# How a nanobody meets a nucleotidyl transferase domain

The starting design is a nanobody that rests all three of its complementarity-determining regions (CDRs), and part of its framework, against a polymerase nucleotidyl transferase domain-containing protein from the Terrabacteria group. Every structure, gain, loss and neutral effect described here is computed rather than measured.

Target sequence: MDPIVGDRLEEVAALCRAANIRRLDLFGSAALGTVDPETSDLDYVVDLGEYEPGVAMRYLRFAEALGTLFGRAVDLGTVPSIKDPTFKAEVDRTSRRIFGEQ

Starting design: QVQLQESGGGLVQAGGSLRLSCAASGNTDSGSAMGWYRQAPGKERELVAGILSNGLQGYADSVKGRFTISRDNAKNTVYLQMNSLKPEDTAVYYCAVLNTKPRRGGENTFYWGQGTQVTVSS

A model of the two together, with the target as the first chain:
């Protein structure tokens, strides 16, 4: 795991708890420890848990908070939105759980 | 890349209505969530309404029952209908779009519009 995320895990966990996130995974270059400080995004997949009324607000608030924490662009996908088989295979191959139960 | 263009702001009397539009252009066919934020002078920007690609929507408590978010996927446009406007609704309103497909690439977690001013006079 790249230190850019690894050094902030407690802050990430606090954001996840505040937004009632069930699980958060890191994938791609940040999970592999190969972040280019100038060009790489931080790639996440979030499990929002139950899609209750207000989930749209939770998702958007969490995405904004995460981008603010890192001061750079973050890609934040949801589990149901992963449709492309090539992209799904990369997520499955590289992902690391950084919040929530295994 | 996504470009966002807000419109529909302006000056309105308390109790009046405005409809904001946000037209998205570029590679937006995979957007999973869109939202409207507002920022009043001296305050932090706040999320007032959000809508997912599946149509689920949500609102801040301060605007529930007065504001309605909607989207037209064929036009790549999100709307905010604002009714029963109050002076405390005065702010710059920003459209925001999350792009979750593909969920990699350097520049596209949040796209923001330039903002449109809404002023509600008492």
């Amino acid at each position: 795991m790249d230190p850019i995320v690894g050094d902030r895990l407690e802050e990430v966990a606090a954001l996840c708890r505040a937004a009632n996130i069930r699980r958060l995974d890191l994938f791609g270059s940040a999970a592999l420890g190969t972040v280019d400080p100038e060009t790489s995004d931080l790639d996440y997949v979030v499990d929002l848990g139950e899609y209750e009324p207000g989930v749209a607000m939770r998702y958007l608030r969490f995405a904004e908070a995460l981008g603010t924490l890192f001061g750079r662009a973050v890609d934040l996908g949801t589990v149901p939105s992963i449709k492309d088989p090539t992209f799904k295979a990369e997520v499955d191959r590289t992902s690391r759980r950084i919040f929530g139960e295994q | 890349q996504v470009q966002l263009q807000e419109s529909g702001g302006g000056l309105v009397q308390a109790g009046g209505s405005l409809r904001l539009s946000c037209a998205a252009s570029g590679n937006t066919d995979s957007g999973s969530a869109m939202g409207w934020y507002r920022q009043a002078p001296g305050k932090e920007r706040e999320l007032v309404a959000g809508i997912l690609s599946n149509g689920l929507q949500g609102y801040a408590d301060s605007v529930k029952g007065r504001f309605t978010i909607s989207r037209d996927n064929a036009k790549n446009t999100v709307y905010l209908q604002m009714n029963s406007l109050k002076p405390e609704d005065t702010a710059v309103y920003y459209c925001a779009v999350l792009n979750t497909k593909p969920r990699r690439g350097g520049e596209n977690t949040f796209y923001w519009g330039q903002g449109t001013q809404v002023t509600v006079s008492s």

Numbering is sequential along each chain and follows no antibody scheme. The binder's Ala33, Leu47, Leu52, Leu56 and Leu98 cover a largely helical, hydrophobic patch formed by target Tyr51, Ala56, Met57, Tyr59, Leu60 and Ala63. Beside it, target Glu64 meets binder Tyr37, Arg45 and Phe110. CDR3 reaches farther, to target Asp41, the strand residues Val74 and Asp75, and the helical Phe87 and Glu90.

## The hydrophobic patch and its surroundings

Our calculations indicate that A33E disfavors complex formation with the target. Binder Ala33 sits against target Tyr59 and Leu60, whereas the glutamate variant has no reliably predicted placement. A larger, charged side chain probably cannot fit there without losing water and finding no compensating partner.

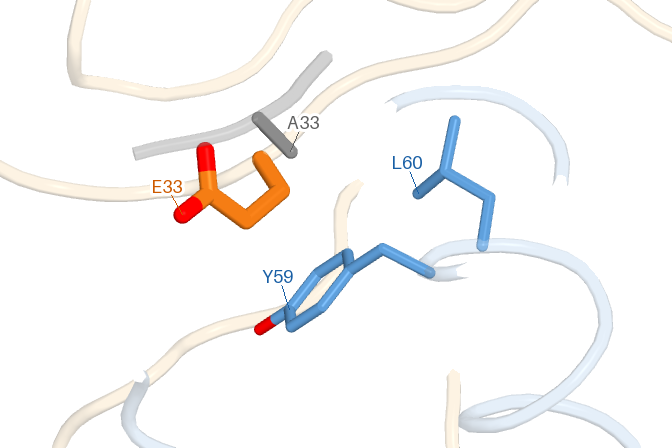
A33E beside target Tyr59 and Leu60, with the old side chain gray, the new one orange and target residues blue. Dashes in these pictures mark polar contacts in a single prediction; the discussion ignores those that don't recur across predictions.

S32I/L52T/F110V is predicted to be unfavorable for binding. In the starting design, binder Leu52 lies against target Tyr51 and Ala56, binder Phe110 covers target Ala63 and Glu64, and binder Ser32 has no steady partner. The new contacts are uncertain, but shrinking two hydrophobic side chains plausibly removes useful packing.

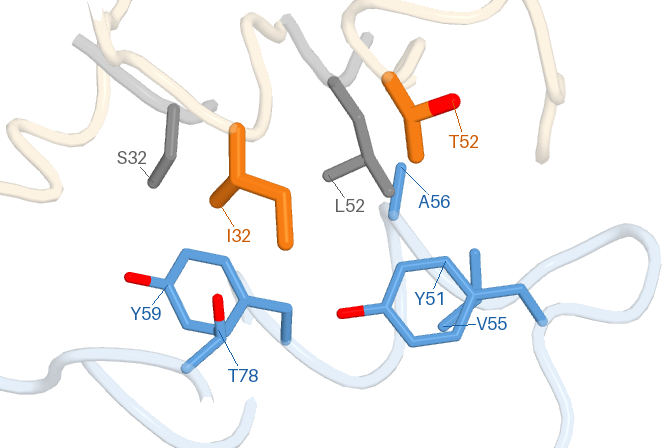
L52T and S32I with target Tyr51, Val55, Ala56, Tyr59 and Thr78.

Adding L52M/G58K/T109F to the binder is expected to make binding much weaker. Binder Gly58 skims target Gly54, Ala56 and Met57, while binder Thr109 hydrogen-bonds to the backbone of target Val74 and Asp75. Lysine may crowd the first site, and phenylalanine has no hydroxyl for the second, but no dependable structure emerges to test either idea.

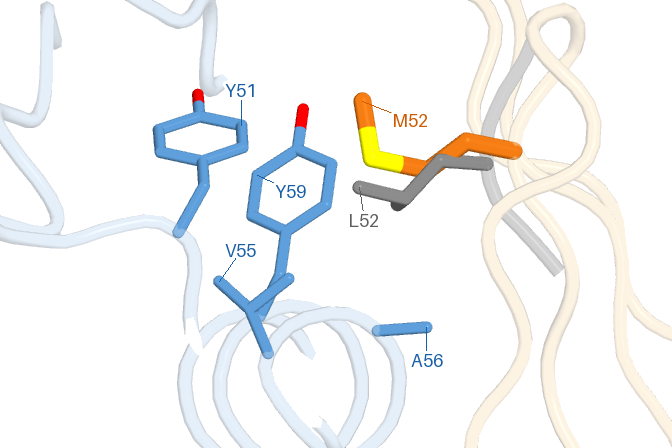
L52M, overlaid on the earlier design's pose, with target Tyr51, Val55, Ala56 and Tyr59.

As a result of G50N/L52I/G106L, much predicted affinity toward the target is lost. Binder Gly50 lies close to target Ala56, Met57 and Leu60, and the backbone of binder Gly106 hydrogen-bonds to target Asp41. The variant's orientation is unresolved. Side chains may be hard to accommodate at these glycines, or isoleucine may fit the patch less well than leucine.

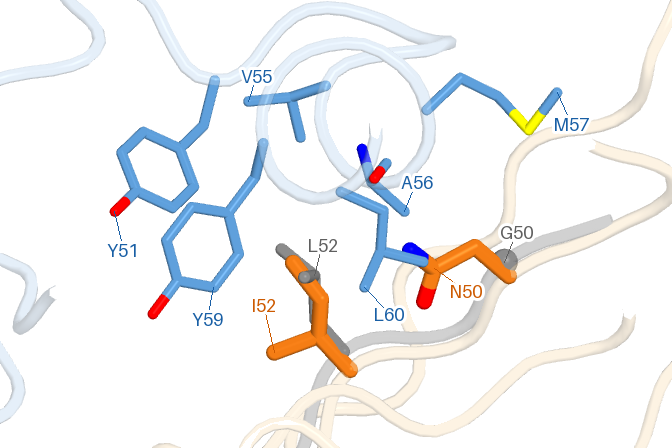
L52I and G50N, overlaid on the earlier pose, near target Tyr51, Ala56, Met57 and Leu60.

By the model's reckoning, the I51V/N108V variant is a weaker binder than the starting design. Binder Ile51 only grazes target Ala56, as binder Asn108 does target Asp41 and Asp75. These marginal contacts do not explain the loss, and the variant cannot be placed with confidence.

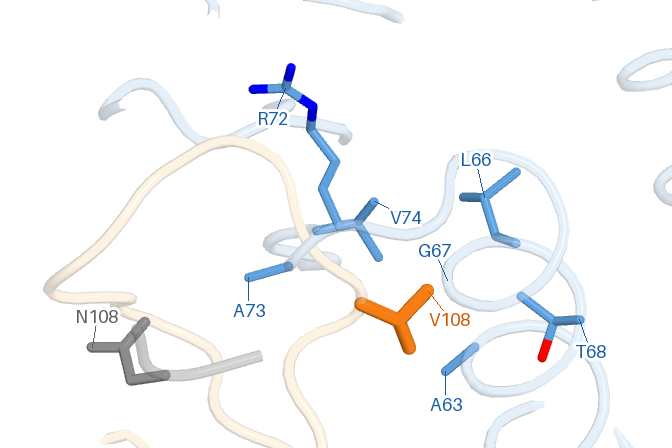
N108V, overlaid on the earlier pose, near target Ala63, Arg72, Ala73 and Val74.

Our calculations indicate that M34L disfavors complex formation, so the starting design remains the best design so far. Binder Met34 scarcely reaches target Leu60, yet the variant has no settled binding position. The effect may be indirect, since this residue usually points into a nanobody's core and supports CDR1.

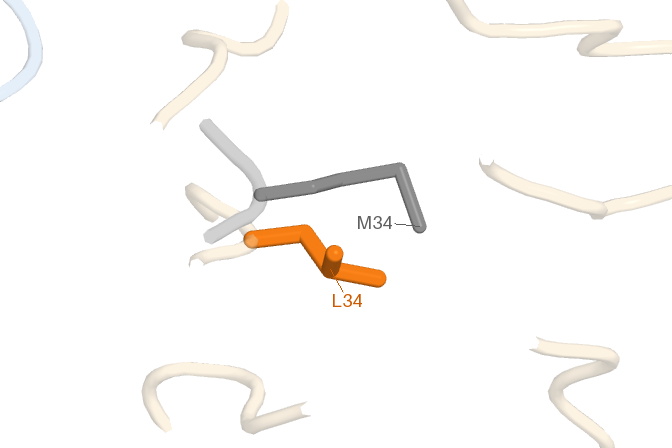
M34L, with no target residue close enough to be drawn.

## CDR3 near target Phe87

P102F is predicted to be favorable for binding and is carried forward. Binder Pro102 has no consistent contact, whereas phenylalanine nestles among target Phe27, Gly77, Ser81 and Phe87. The ring probably helps by burying additional nonpolar surface, although removing proline may also let the loop adjust.

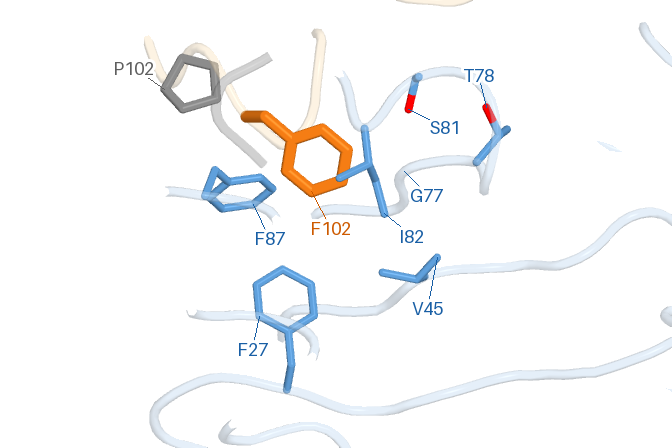
P102F among target Phe27, Val45, Gly77, Ser81, Ile82 and Phe87.

## Along the central helix and neighboring strand

Adding G58D/N108G should make modelled binding tighter, and both changes are kept. Where glycine makes only glancing contact, binder Asp58 hydrogen-bonds to the backbone of target Gly54, Val55 and Ala56 and rests against Gly54, Ala56 and Met57. This is the start of a helix, where exposed backbone NH groups suit a carboxylate. Binder position 108 remains peripheral, near target Ala73, so helix capping is the likelier explanation, though the changes are not separated.

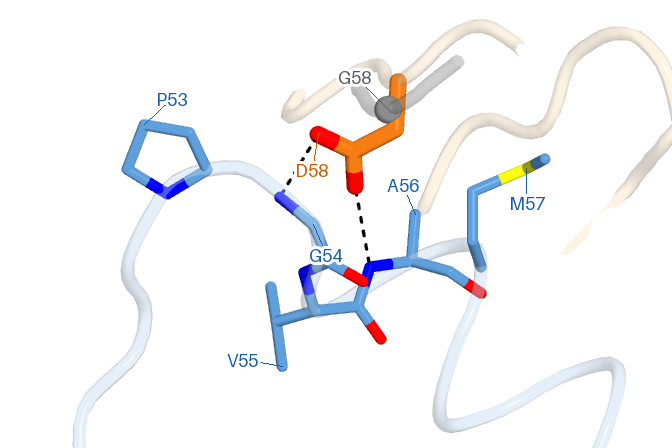
G58D beside target Pro53, Gly54, Val55, Ala56 and Met57.

As a result of G50K/L98G/N99E, computed affinity falls steeply. Glycine removes the side chain with which binder Leu98 covers target Tyr59, Leu60 and Ala63, and lysine brings bulk and charge toward the same patch. Glutamate could also be repelled by target Asp75, which binder Asn99 brushes. Without a trustworthy structure, all three remain possible causes.

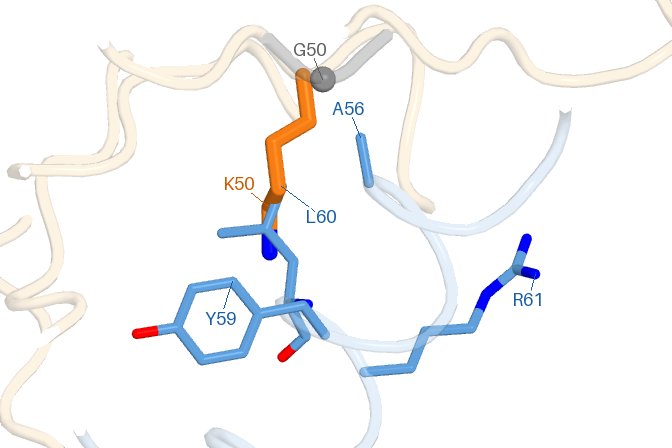
G50K, overlaid on the earlier pose, with target Ala56, Tyr59, Leu60 and Arg61.

By the model's reckoning, the S32E/L98I/T109S variant is a stronger binder than the best design so far, and it takes that place. Binder Glu32 retains serine's contact with target Tyr59 and adds a hydrogen bond to target Thr78. Binder Ile98 covers the same residues as leucine, while Ser109 has less contact with the target strand than threonine does. Elsewhere, binder Lys101 gains a salt bridge to target Asp41, binder Arg45 loses its bridge to target Glu64, and some packing disappears. The new polar contacts may outweigh these losses.

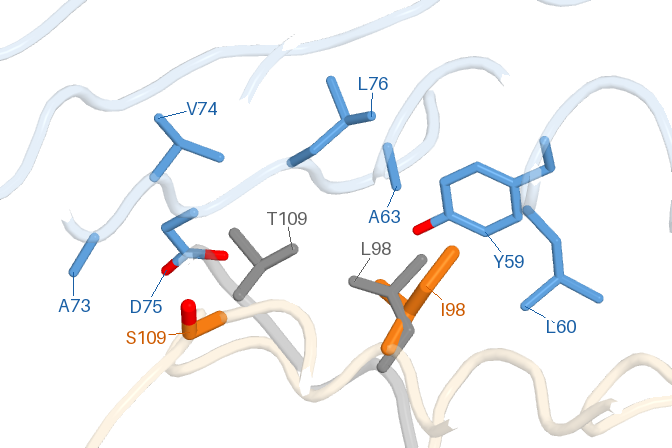
L98I and T109S with target Tyr59, Leu60, Ala63, Val74 and Asp75.

Our calculations indicate that L52M/E107S/F110L is roughly neutral toward complex formation, and it is not kept. Binder Met52 adds target Val55 and Tyr59 to leucine's contacts, but binder Leu110 gives up target Ala63 and retains only Glu64. Binder Ser107 hardly engages the target. The salt bridge from binder Arg45 returns, and binder Ser109 gains hydrogen bonding to target Val74, so gains and losses may cancel.

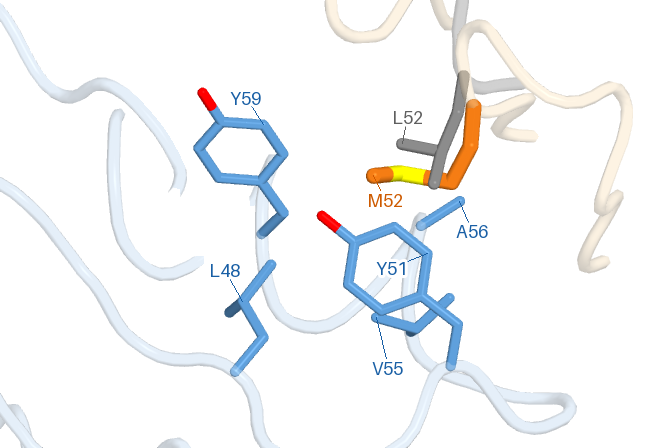
L52M with target Leu48, Tyr51, Val55, Ala56 and Tyr59.

## CDR3 between the strand and the acidic rim

R103S is predicted to be about neutral for binding and is set aside. By this stage binder Arg103 has no stable partner, and serine only brushes target Asp41 and Asp75. Binder Lys101 loses its interactions with those two aspartates at little apparent cost, which suggests that they are dispensable in this design.

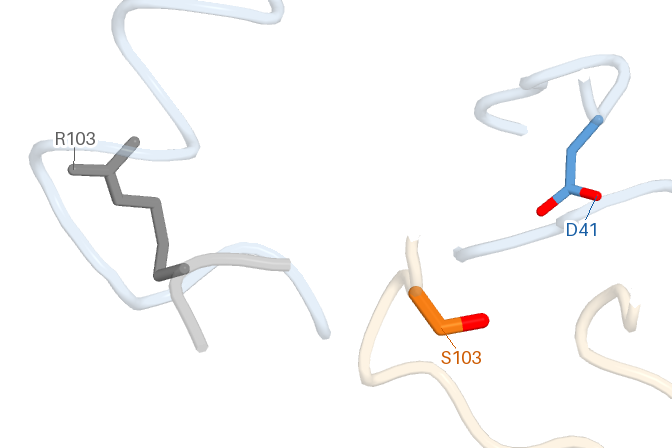
R103S near target Asp41, with the old binder overlaid on the new pose.

Adding I51L/L56F/T100Y is expected to make binding weaker. Binder Leu51 stays marginal, and binder Phe56 adds contact with target Glu52. Binder Tyr100 trades threonine's hydrogen bond to target Asp75 for packing against target Leu76, Gly77, Ser81 and Phe87. Although CDR2 gains further contacts, binder Ile98 and Phe102 lose some packing and Lys101 loses its salt bridge. The new rings may win their contacts by displacing neighbors.

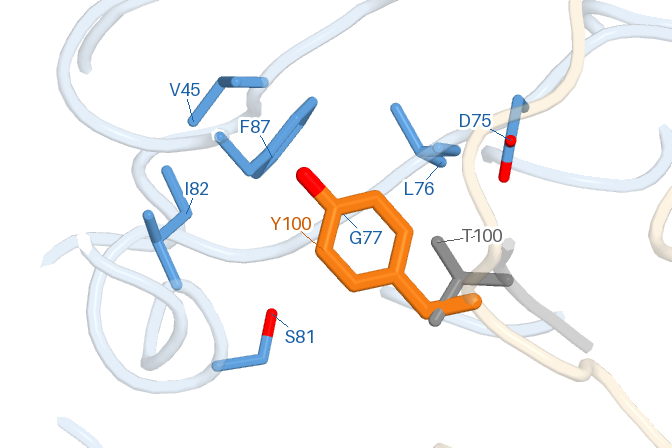
T100Y with target Asp75, Leu76, Gly77, Ser81 and Phe87.

As a result of F102I/G108H, predicted affinity is lost. Binder Phe102 lies among target Phe27, Val45, Gly77, Ile82 and Phe87, whereas isoleucine merely grazes target Asp75. Binder His108 gains contact with target Ala73 and a hydrogen bond to the backbone of target Val74. The cost could come from uncompensated loss of the ring or from giving up glycine's flexibility.

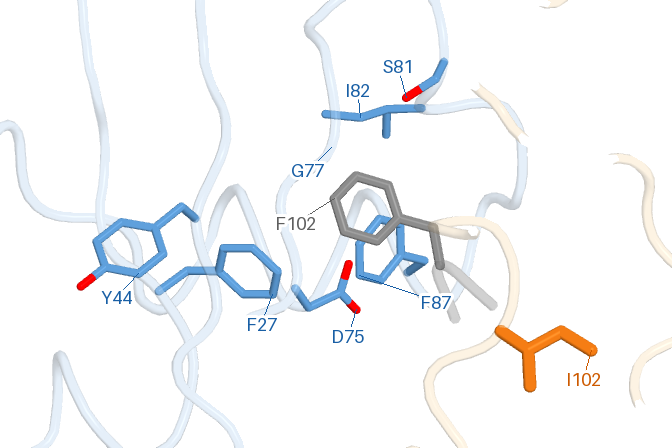
F102I with target Phe27, Asp75, Gly77, Ile82 and Phe87.

By the model's reckoning, the M34S/T100V/F102V variant binds more strongly than the best design so far, and all three changes are carried forward. Binder Ser34, like methionine, hardly meets target Leu60. Binder Val100 exchanges the hydrogen bond to target Asp75 for packing against target Gly77, and binder Val102 makes only light contacts. Meanwhile, binder Arg104 regains the salt bridge to target Glu90 seen in the starting design. The ring at binder position 102 is thus dispensable in this combination, perhaps because the loop settles differently.

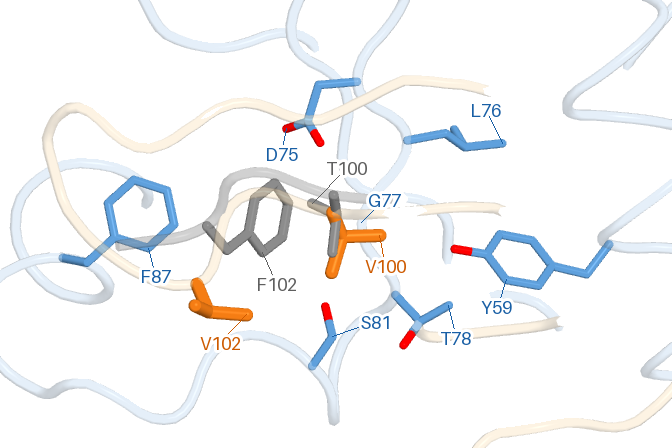
F102V and T100V with target Asp75, Gly77, Thr78, Ser81 and Phe87.

## Around target Ala56 and Glu90

Our calculations indicate that G50F/L52F/R104F strongly disfavors complex formation. Two rings arrive where binder Gly50 and Leu52 face target Ala56 and its neighbors, and a third replaces the arginine paired with target Glu90. No credible arrangement emerges, so crowding and the lost charge pair are only likely explanations.

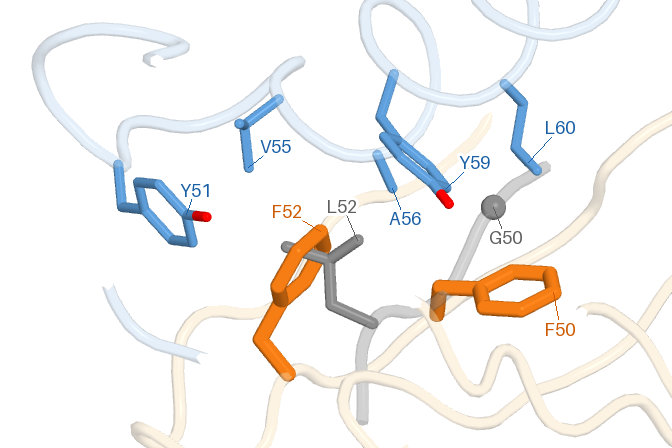
L52F and G50F with target Tyr51, Val55, Ala56, Tyr59 and Leu60.

S34N/K101T/R104Y is predicted to be highly unfavorable for binding. In the best design so far, binder Lys101 forms a salt bridge with target Asp43, hydrogen-bonds through its backbone to target Asp75 and lies against target Phe87. Neither its replacement nor that of binder Arg104 keeps a steady contact. Binder Asn34 remains marginal, and binder Glu32 loses its hydrogen bond to target Thr78. Removing two positive charges from beside an acidic surface is the most plausible cause.

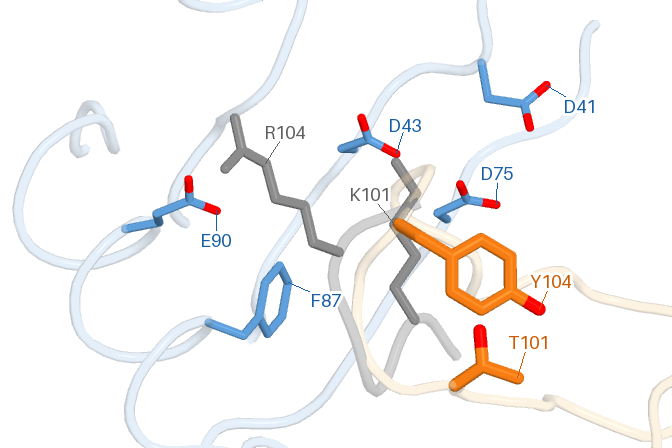
K101T and R104Y with target Asp41, Asp43, Asp75, Phe87 and Glu90.

## The interface as a whole

The best design overall is the one reached with M34S/T100V/F102V. It differs from the start by S32E/M34S/G58D/L98I/T100V/P102V/N108G/T109S and is predicted to bind far better, through a confidently modelled interface.

Final design: QVQLQESGGGLVQAGGSLRLSCAASGNTDSGEASGWYRQAPGKERELVAGILSNGLQDYADSVKGRFTISRDNAKNTVYLQMNSLKPEDTAVYYCAVINVKVRRGGEGSFYWGQGTQVTVSS

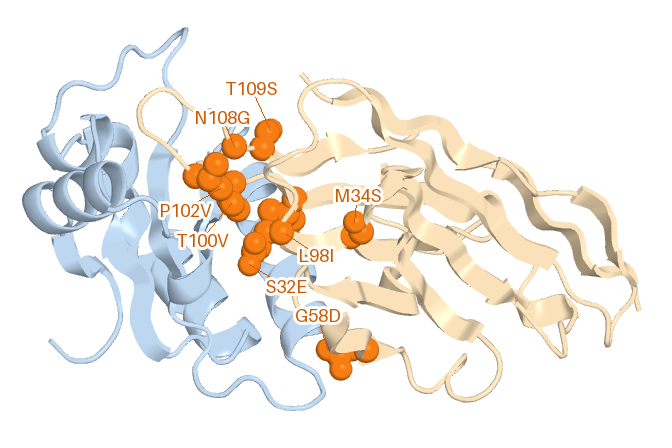
The final complex, with the target pale blue, the binder pale orange and side chains that differ from the start as orange spheres.

The predictions favor a closely fitted hydrophobic center. Binder Ala33, Leu47, Leu52, Leu56 and Ile98 cover the target from Tyr51 to Ala63, while the binder's aromatic Tyr37, Phe110 and Trp112 surround target Glu64. Binder position 33 appears best kept small and uncharged. Gly50 is safest left alone, since every variant replacing it fares far worse, although each also carries other changes.

Around that center, the predictions favor polar groups with specific partners: binder Asp58 at the start of the target helix, Glu32 beside target Thr78, and the positive Lys101 and Arg104 opposite target Asp43 and Glu90. Phenylalanine at binder position 102 improves on proline, yet compact valines at 100 and 102, together with Ser34, do better still. The changes to avoid are those that put charge on the hydrophobic patch, strip away its covering side chains, add bulk at the expense of neighboring contacts, or remove both positive partners of the acidic rim.